The starting design is a 125-residue nanobody (VHH) paired with the flagellar protein FlgN from Sphingomonas, and it has no well-defined position on that target. Every structure and binding outcome here comes from computation, and none from experiment.

Target sequence, possibly a single domain of FlgN: MSEMVLDRLIASQESLIAALDGDEAEAIEQALTGFAEAIGGLKGVAGWRDAPSVVTRVTHALQLAEAARIRTVYLADRPRRQIERLTAAGSGRVAAGLAYGRNGMMRA

Starting nanobody: QVQLVESGGGSVQAGGSLRLSCAASGSISSIYAFGWFRQAPGKEREGVAALYSLSGITYYADSVKGRFTVSLDNAKNTVYLQMNSLKPEDTALYYCAARNPSIVGGRGFGPEDYWGQGTQVTVSA

This is the structural model for those sequences.
Amino acid sequence: MSEMVLDRLIASQESLIAALDGDEAEAIEQALTGFAEAIGGLKGVAGWRDAPSVVTRVTHALQLAEAARIRTVYLADRPRRQIERLTAAGSGRVAAGLAYGRNGMMRA
Amino acid sequence: QVQLVESGGGSVQAGGSLRLSCAASGSISSIYAFGWFRQAPGKEREGVAALYSLSGITYYADSVKGRFTVSLDNAKNTVYLQMNSLKPEDTALYYCAARNPSIVGGRGFGPEDYWGQGTQVTVSA
Repeated sequence: MSEMVLDRLIASQESLIAALDGDEAEAIEQALTGFAEAIGGLKGVAGWRDAPSVVTRVTHALQLAEAARIRTVYLADRPRRQIERLTAAGSGRVAAGLAYGRNGMMRA
Repeated sequence: QVQLVESGGGSVQAGGSLRLSCAASGSISSIYAFGWFRQAPGKEREGVAALYSLSGITYYADSVKGRFTVSLDNAKNTVYLQMNSLKPEDTALYYCAARNPSIVGGRGFGPEDYWGQGTQVTVSA
């Protein structure tokens, strides 16, 4: 039962990551709503088993949270990187990437 | 530790079809997403498709939407890329990747991503 709640959370995180990868505001908002609902489901669990299947799922959810965080930082930094790229092209300077990616930013 | 082995590449005439396979083995329970990437000679590697393991959500690059389909066979731990209506510009070395694939802006992977060695696809006019 606790595994099923964690699986719903993980599925909602996957939906959020997919929405972030598509960079569409409505899809992101919908995925955030689903994520909030899945988080609410965690509060309904009376007790958590200390079992390998639960530990594996929690570890996985933490990895997905980091994957979502990286994408969010990437999207938030995109206007600045665009300005740096235009400035570097006009001046010949190499843009200083502060973010995650191939041209100085790793994706979120 | 995850190992990814691609297969199914080859030569085909424009308009043809190919199906790529990527067999995953090792510590596969930690994989939450698969991605297909490609790199043509003289070009940067680009994301083609992604599939999220639990939700089943898929994502495609605009250049392949409607022609390519990614799928997962959980029993075989194998992800597939069905490529239809192939064009000469689809010619590339195709890679399978796992764990944290992202195709936003053709970006690469984070430090814990896994890659296959690639399978060549050649589409002749």

Residues are numbered sequentially along each chain, not by an antibody scheme. All substitutions are in the nanobody, and each mutant is built on and compared with the template, the best design so far.

## Mutant 1: S30D/S102D

S30D/S102D is predicted to impair binding. Small, neutral serines in CDR1 and CDR3 become negatively charged aspartates. Neither design docks reliably, so contacts cannot explain the loss or divide it between the substitutions. The starting design remains the template.

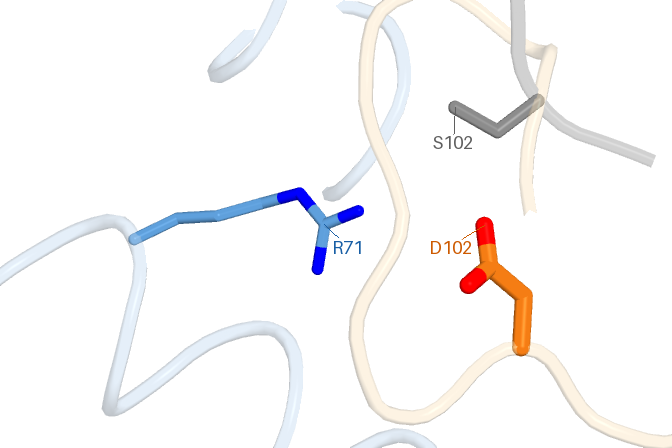
S102D near target R71, with the template laid onto the mutant's pose; in close-ups the old side chain is gray, the new one orange and target residues blue. Throughout, dashed lines are the polar contacts of just the one model drawn; the text counts only contacts that most of the models share.

## Mutant 2: Y32M/R107Q

With Y32M/R107Q, predicted affinity is essentially unchanged. CDR1 trades an aromatic ring for a flexible hydrophobic chain, and CDR3 loses a positive charge. The pose is uncertain before and after, so the tie says little about either position. The pair is not kept.

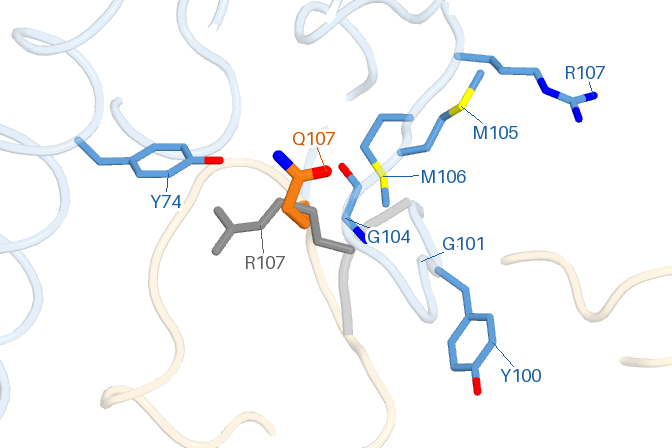
R107Q with target Y74 and residues near the target's C-terminus, including Y100, M105 and M106.

## Mutant 3: Y52H

Y52H scores below the template and is dropped. Histidine keeps a ring at this CDR2 position but is smaller and more polar than tyrosine. The loss of packing surface may matter, although neither model is firm enough to show it.

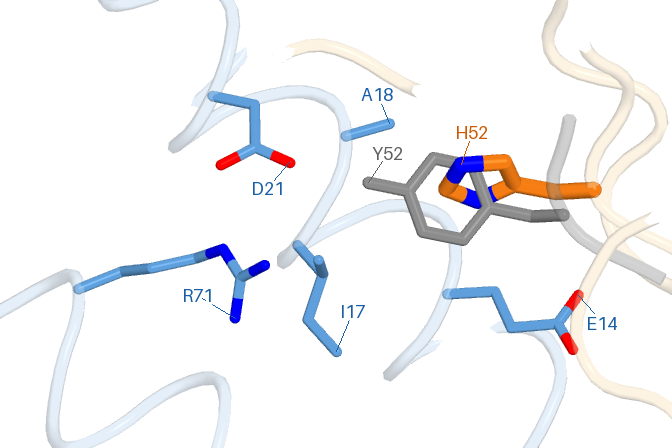
Y52H with target E14, I17, A18, D21 and R71.

## Mutant 4: S55D

For S55D, also in CDR2, predicted affinity is lower. A compact hydroxyl gives way to a larger, charged carboxylate. No dependable contacts are available for either residue, and serine is retained.

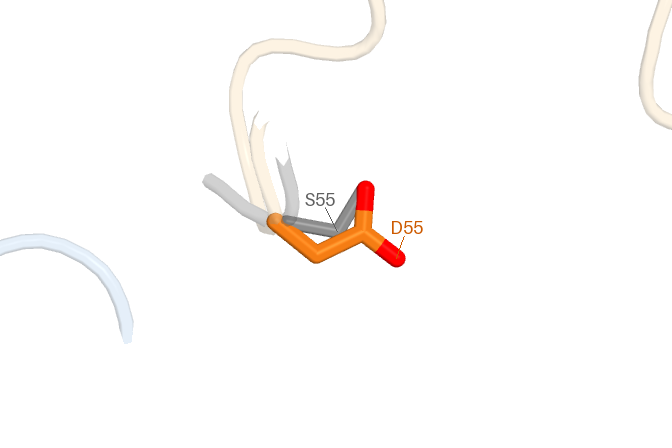
S55D, with the template laid onto the mutant's pose and no target residue close enough to draw.

## Mutant 5: R99Y

R99Y is predicted to impair binding. It replaces a long, positively charged side chain at the start of CDR3 with a neutral aromatic one. The nanobody still finds no settled position, leaving the cause open, and the template keeps R99.

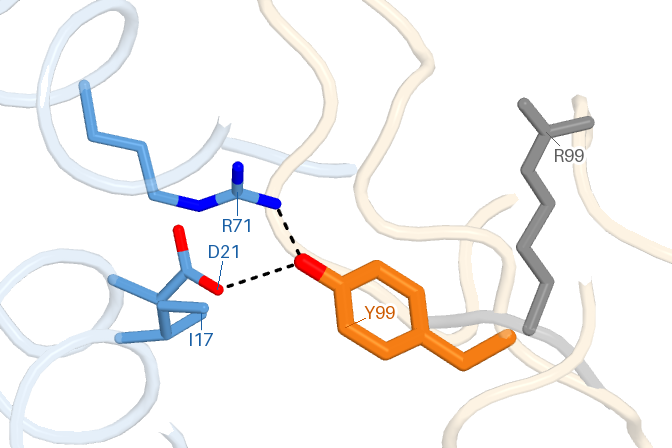
R99Y near target I17, D21 and R71, with the template laid onto the mutant's pose.

## Mutant 6: Y52I

Y52I scores below the template and is discarded. Isoleucine is hydrophobic but lacks tyrosine's flat ring and hydroxyl. Taken with Y52H, this suggests that neither a smaller ring nor hydrophobicity alone replaces tyrosine, though docking is too uncertain to confirm it.

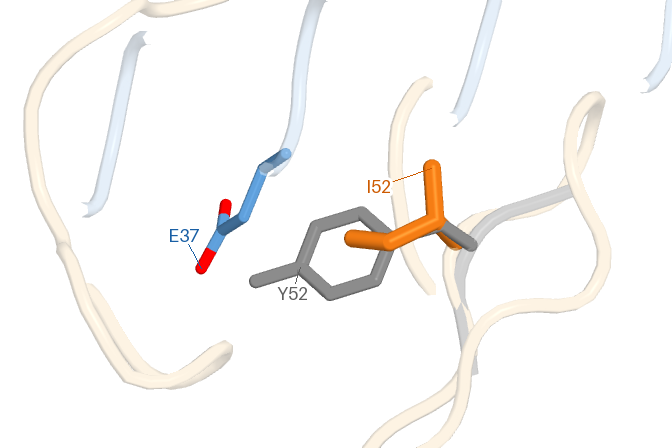
Y52I near target E37, with the template laid onto the mutant's pose.

## Mutant 7: I103L

I103L leaves predicted binding about the same. This CDR3 substitution moves the side-chain branch while preserving size and hydrophobicity. Such a mild change is consistent with a tie, but the pose remains unresolved. The template is unchanged.

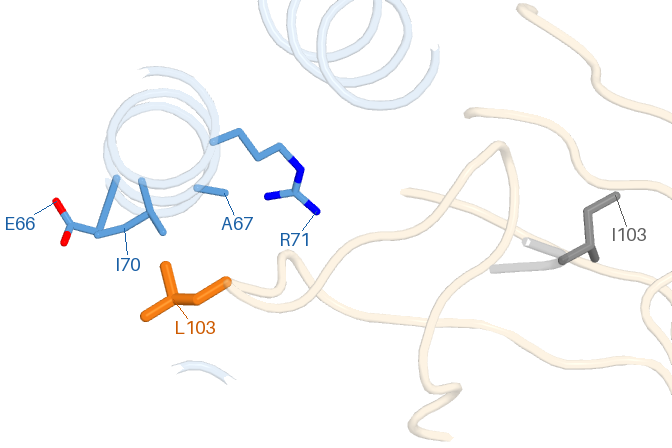
I103L near target E66, A67, I70 and R71, with the template laid onto the mutant's pose.

## Mutant 8: Y59D

Predicted affinity is lower with Y59D, which is not kept. A large aromatic residue at the end of CDR2 becomes a short acidic one. Without a trustworthy complex, an effect on the interface cannot be told from an effect on the nanobody's own structure.

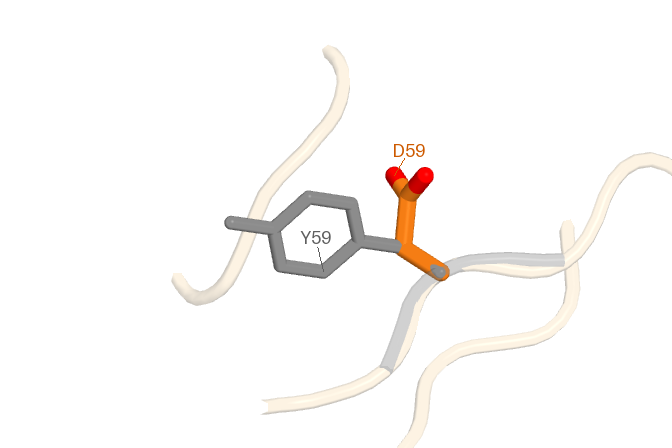
Y59D, with the template laid onto the mutant's pose and no target residue within drawing range.

## Mutant 9: R99L

R99L scores below the template, so arginine stays. Leucine, like the tyrosine tried earlier at this CDR3 position, removes the positive charge. That shared feature hints that the charge is useful, but these uncertain poses identify no partner for it.

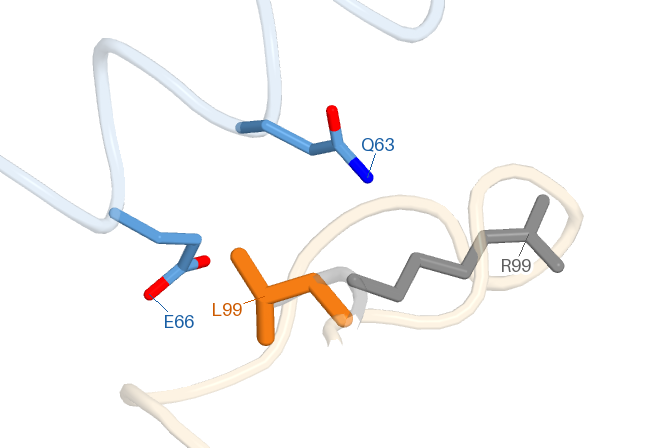
R99L near target Q63 and E66, with the template laid onto the mutant's pose.

## Mutant 10: Y52R/P111I

Y52R/P111I is predicted to impair binding and is set aside. It puts a positive charge in place of the CDR2 tyrosine and removes a backbone-constraining proline from CDR3. The result agrees with the other replacements of Y52, but P111I could also contribute, and no reliable contacts distinguish them.

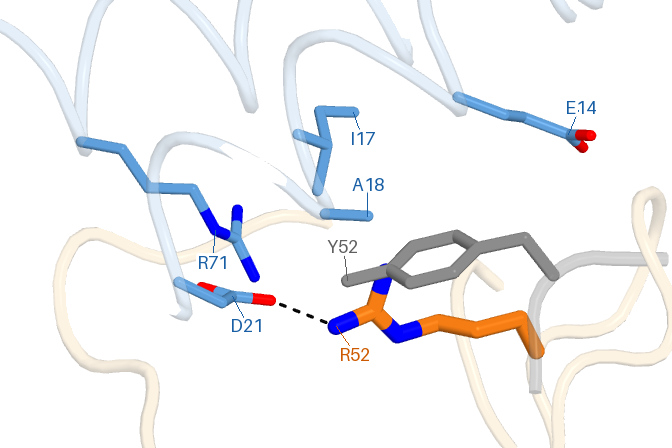
Y52R with target E14, I17, A18, D21 and R71.

## Mutant 11: G106R/D113S

G106R/D113S is predicted to improve binding and becomes the template. The previously unplaced nanobody now takes a defined pose. In CDR3, R106 only grazes target D21, and S113 makes no consistent contact with the target.

Both substitutions make the nanobody more positive, which may suit a surface bearing the acidic target residues E14, D21 and E24. Replacing glycine could also restrict the loop's motion. Neither substitution is tested alone, so the gain belongs to the pair.

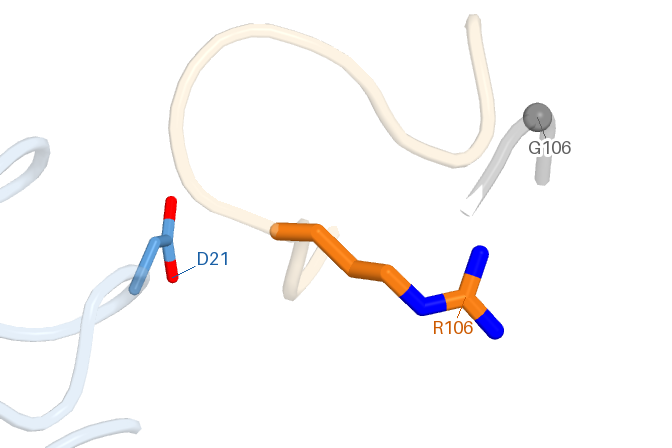
G106R near target D21, with the previous template laid onto the mutant's pose.

## Mutant 12: G105R

G105R scores below the new template and is not carried forward. In the template, G105 of CDR3 lightly brushes target D21 and R71, whereas the mutant no longer docks convincingly. Arginine may be too bulky here, may be repelled by target R71, or may disfavor a backbone turn that glycine allows. Adding positive charge near D21 is evidently not sufficient.

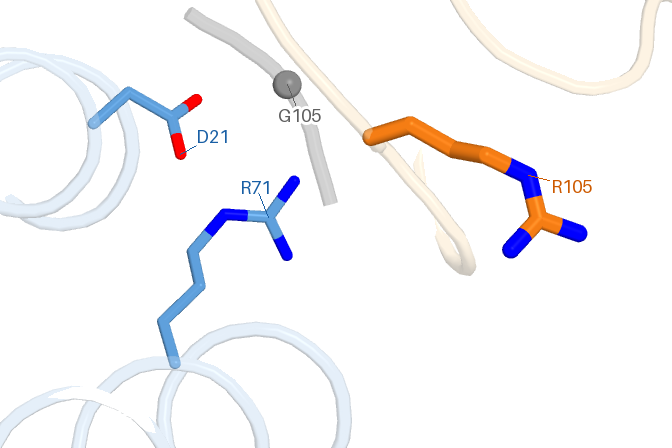
G105R with target D21 and R71.

## Mutant 13: A33R

With A33R, predicted affinity is much higher, and this mutant becomes the template. Neither alanine nor arginine at this CDR1 position makes a lasting target contact. The contact changes appear in CDR3: R99 gains a salt bridge with target D21, V104 packs against target Y74, and G105 gains a backbone hydrogen bond to D21. Nanobody P101 loses its packing against target Q63.

The effect therefore seems indirect, perhaps because the larger side chain repositions CDR3 or adds favorable charge. The new salt bridge also offers a possible reason why neutral replacements of R99 fared poorly, although those were made in the starting design.

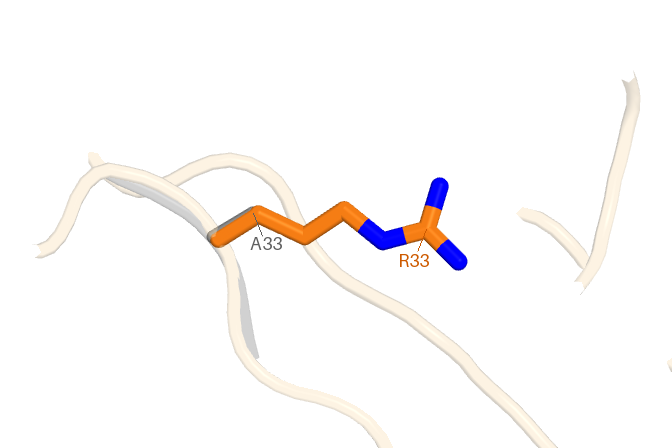
A33R, with no target residue near enough to be drawn.

## Mutant 14: S55T

S55T is predicted to impair binding severely, and the template stands. S55 of CDR2 lies against target A11 and E14 and hydrogen bonds to E14 through both backbone and side chain. With threonine, the defined pose disappears. Because threonine keeps the hydroxyl, its extra methyl group is the likely problem, crowding the target helix or distorting the loop. A tight site beside a glutamate would also disfavor the aspartate tried earlier.

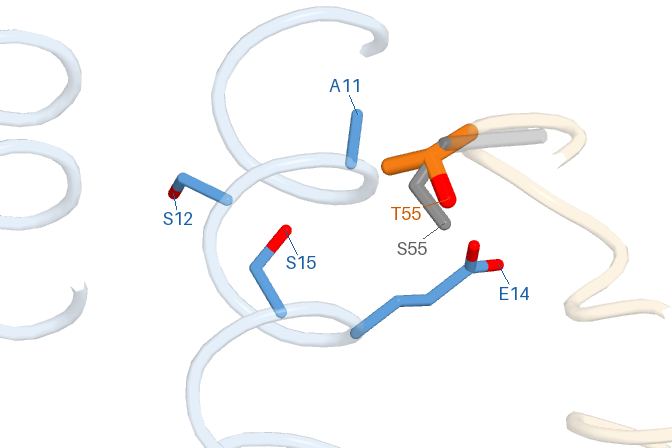
S55T near target A11, S12, E14 and S15, with the mutant laid onto the template's pose.

## Mutant 15: I103V

I103V scores above the template and replaces it. Both isoleucine and valine at this CDR3 position make a backbone hydrogen bond to target R71, so the contacts do not explain the gain. Valine keeps the β-branch but is one carbon smaller, and may let the loop settle more easily. That reading is compatible with the earlier tie for leucine, which is the same size as isoleucine.

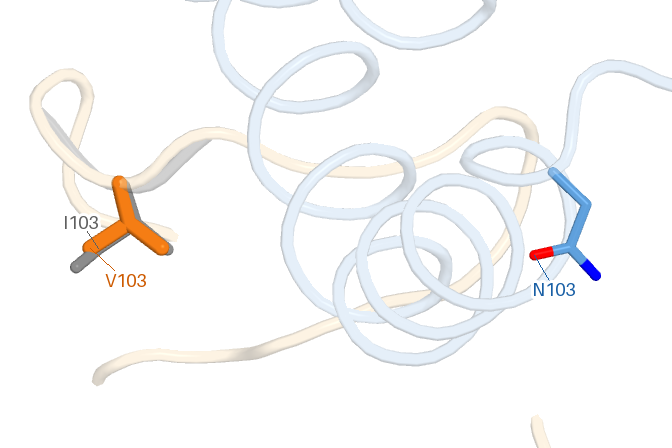
Nanobody substitution I103V with the target's N103.

## Mutant 16: Y52I/S53N

Predicted affinity is far lower for Y52I/S53N, which is not kept. In the template's CDR2, Y52 rests against target E14 and A18, and S53 forms a backbone hydrogen bond to E14. The mutant has no dependable pose. Isoleucine probably cannot cover the helix as the flat ring does, and asparagine may disturb the adjacent backbone. Y52I alone was unfavorable in the starting design, but the share of each substitution here is unknown.

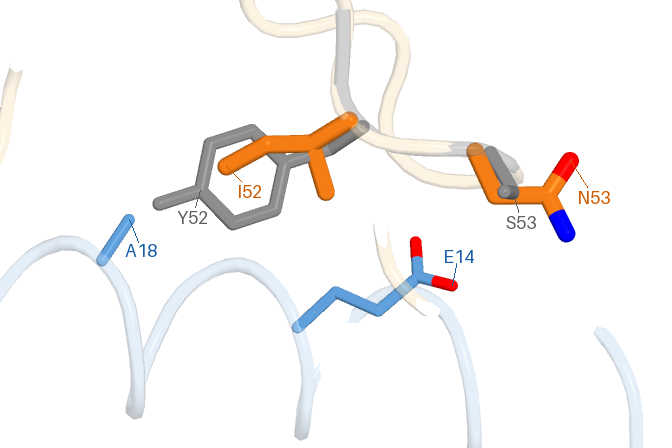
Y52I/S53N with target E14 and A18.

## Mutant 17: S55V

S55V scores far below the template and is discarded. Serine in this template packs against target A11 and keeps its backbone and side-chain hydrogen bonds to E14, while the valine mutant cannot be placed with confidence. Valine removes the hydroxyl and adds a branch. Since threonine retains the hydroxyl and also fares badly, limited room is the simplest shared explanation.

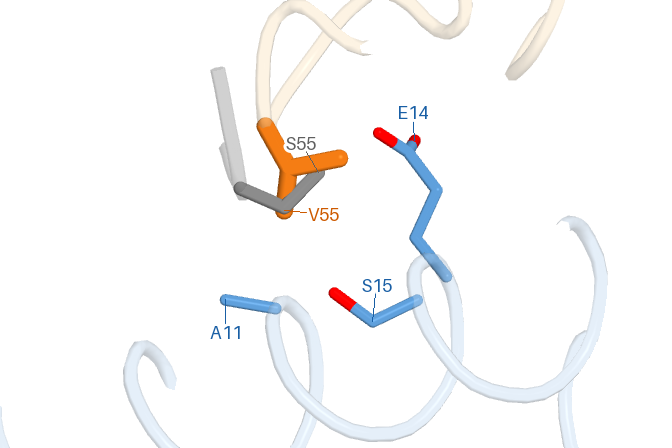
S55V with target A11, E14 and S15.

## The resulting design

The best design is mutant 15, which carries A33R/I103V/G106R/D113S. Its predicted affinity is much higher than that of the starting design, and its interface is modelled with moderate confidence.

Final nanobody: QVQLVESGGGSVQAGGSLRLSCAASGSISSIYRFGWFRQAPGKEREGVAALYSLSGITYYADSVKGRFTVSLDNAKNTVYLQMNSLKPEDTALYYCAARNPSVVGRRGFGPESYWGQGTQVTVSA

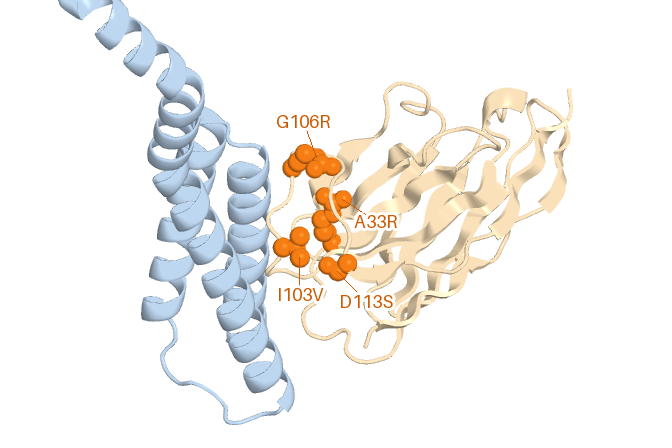
The whole final complex, with the target pale blue, the nanobody pale orange and side chains that differ from the start as orange spheres.

## What the predictions favor against FlgN

The modelled site is mostly helical, spanning target residues D7 to D21 and H60 to Y74, with E24 in a loop. Target E14 is the focus of CDR2, forming backbone hydrogen bonds with nanobody S53, L54 and S55, and a further hydrogen bond with the S55 hydroxyl. The predictions favor a small serine at 55 and tyrosine at 52, which covers target E14 and A18. Hydrophobic side chains flank them, with L54 against target D7, I10 and A11, and I57 against target S15. In CDR1, Y32 packs against target E14, I17 and L64, and S29 makes a backbone hydrogen bond to target H60.

CDR3 supplies positive charge, with R99 bridging to target D21 and R107 to target E24. Nanobody P101 packs against target L64, and V104 against target R71 and Y74. Backbone hydrogen bonds link P101 and V103 to R71, and G105 to D21. The predictions favor valine at 103 and glycine at 105. They also favor A33R and the G106R/D113S pair, which seem to act largely through loop shape or overall charge. Many of the other contacting residues are never varied alone, so their side chains are not shown to be optimal.

The changes to avoid, according to the predictions, are larger or branched residues at 55, replacement of Y52, neutral hydrophobic residues at 99 and arginine at 105. Every mutant that adds aspartate also scores below its template, although all of those comparisons involve uncertain poses.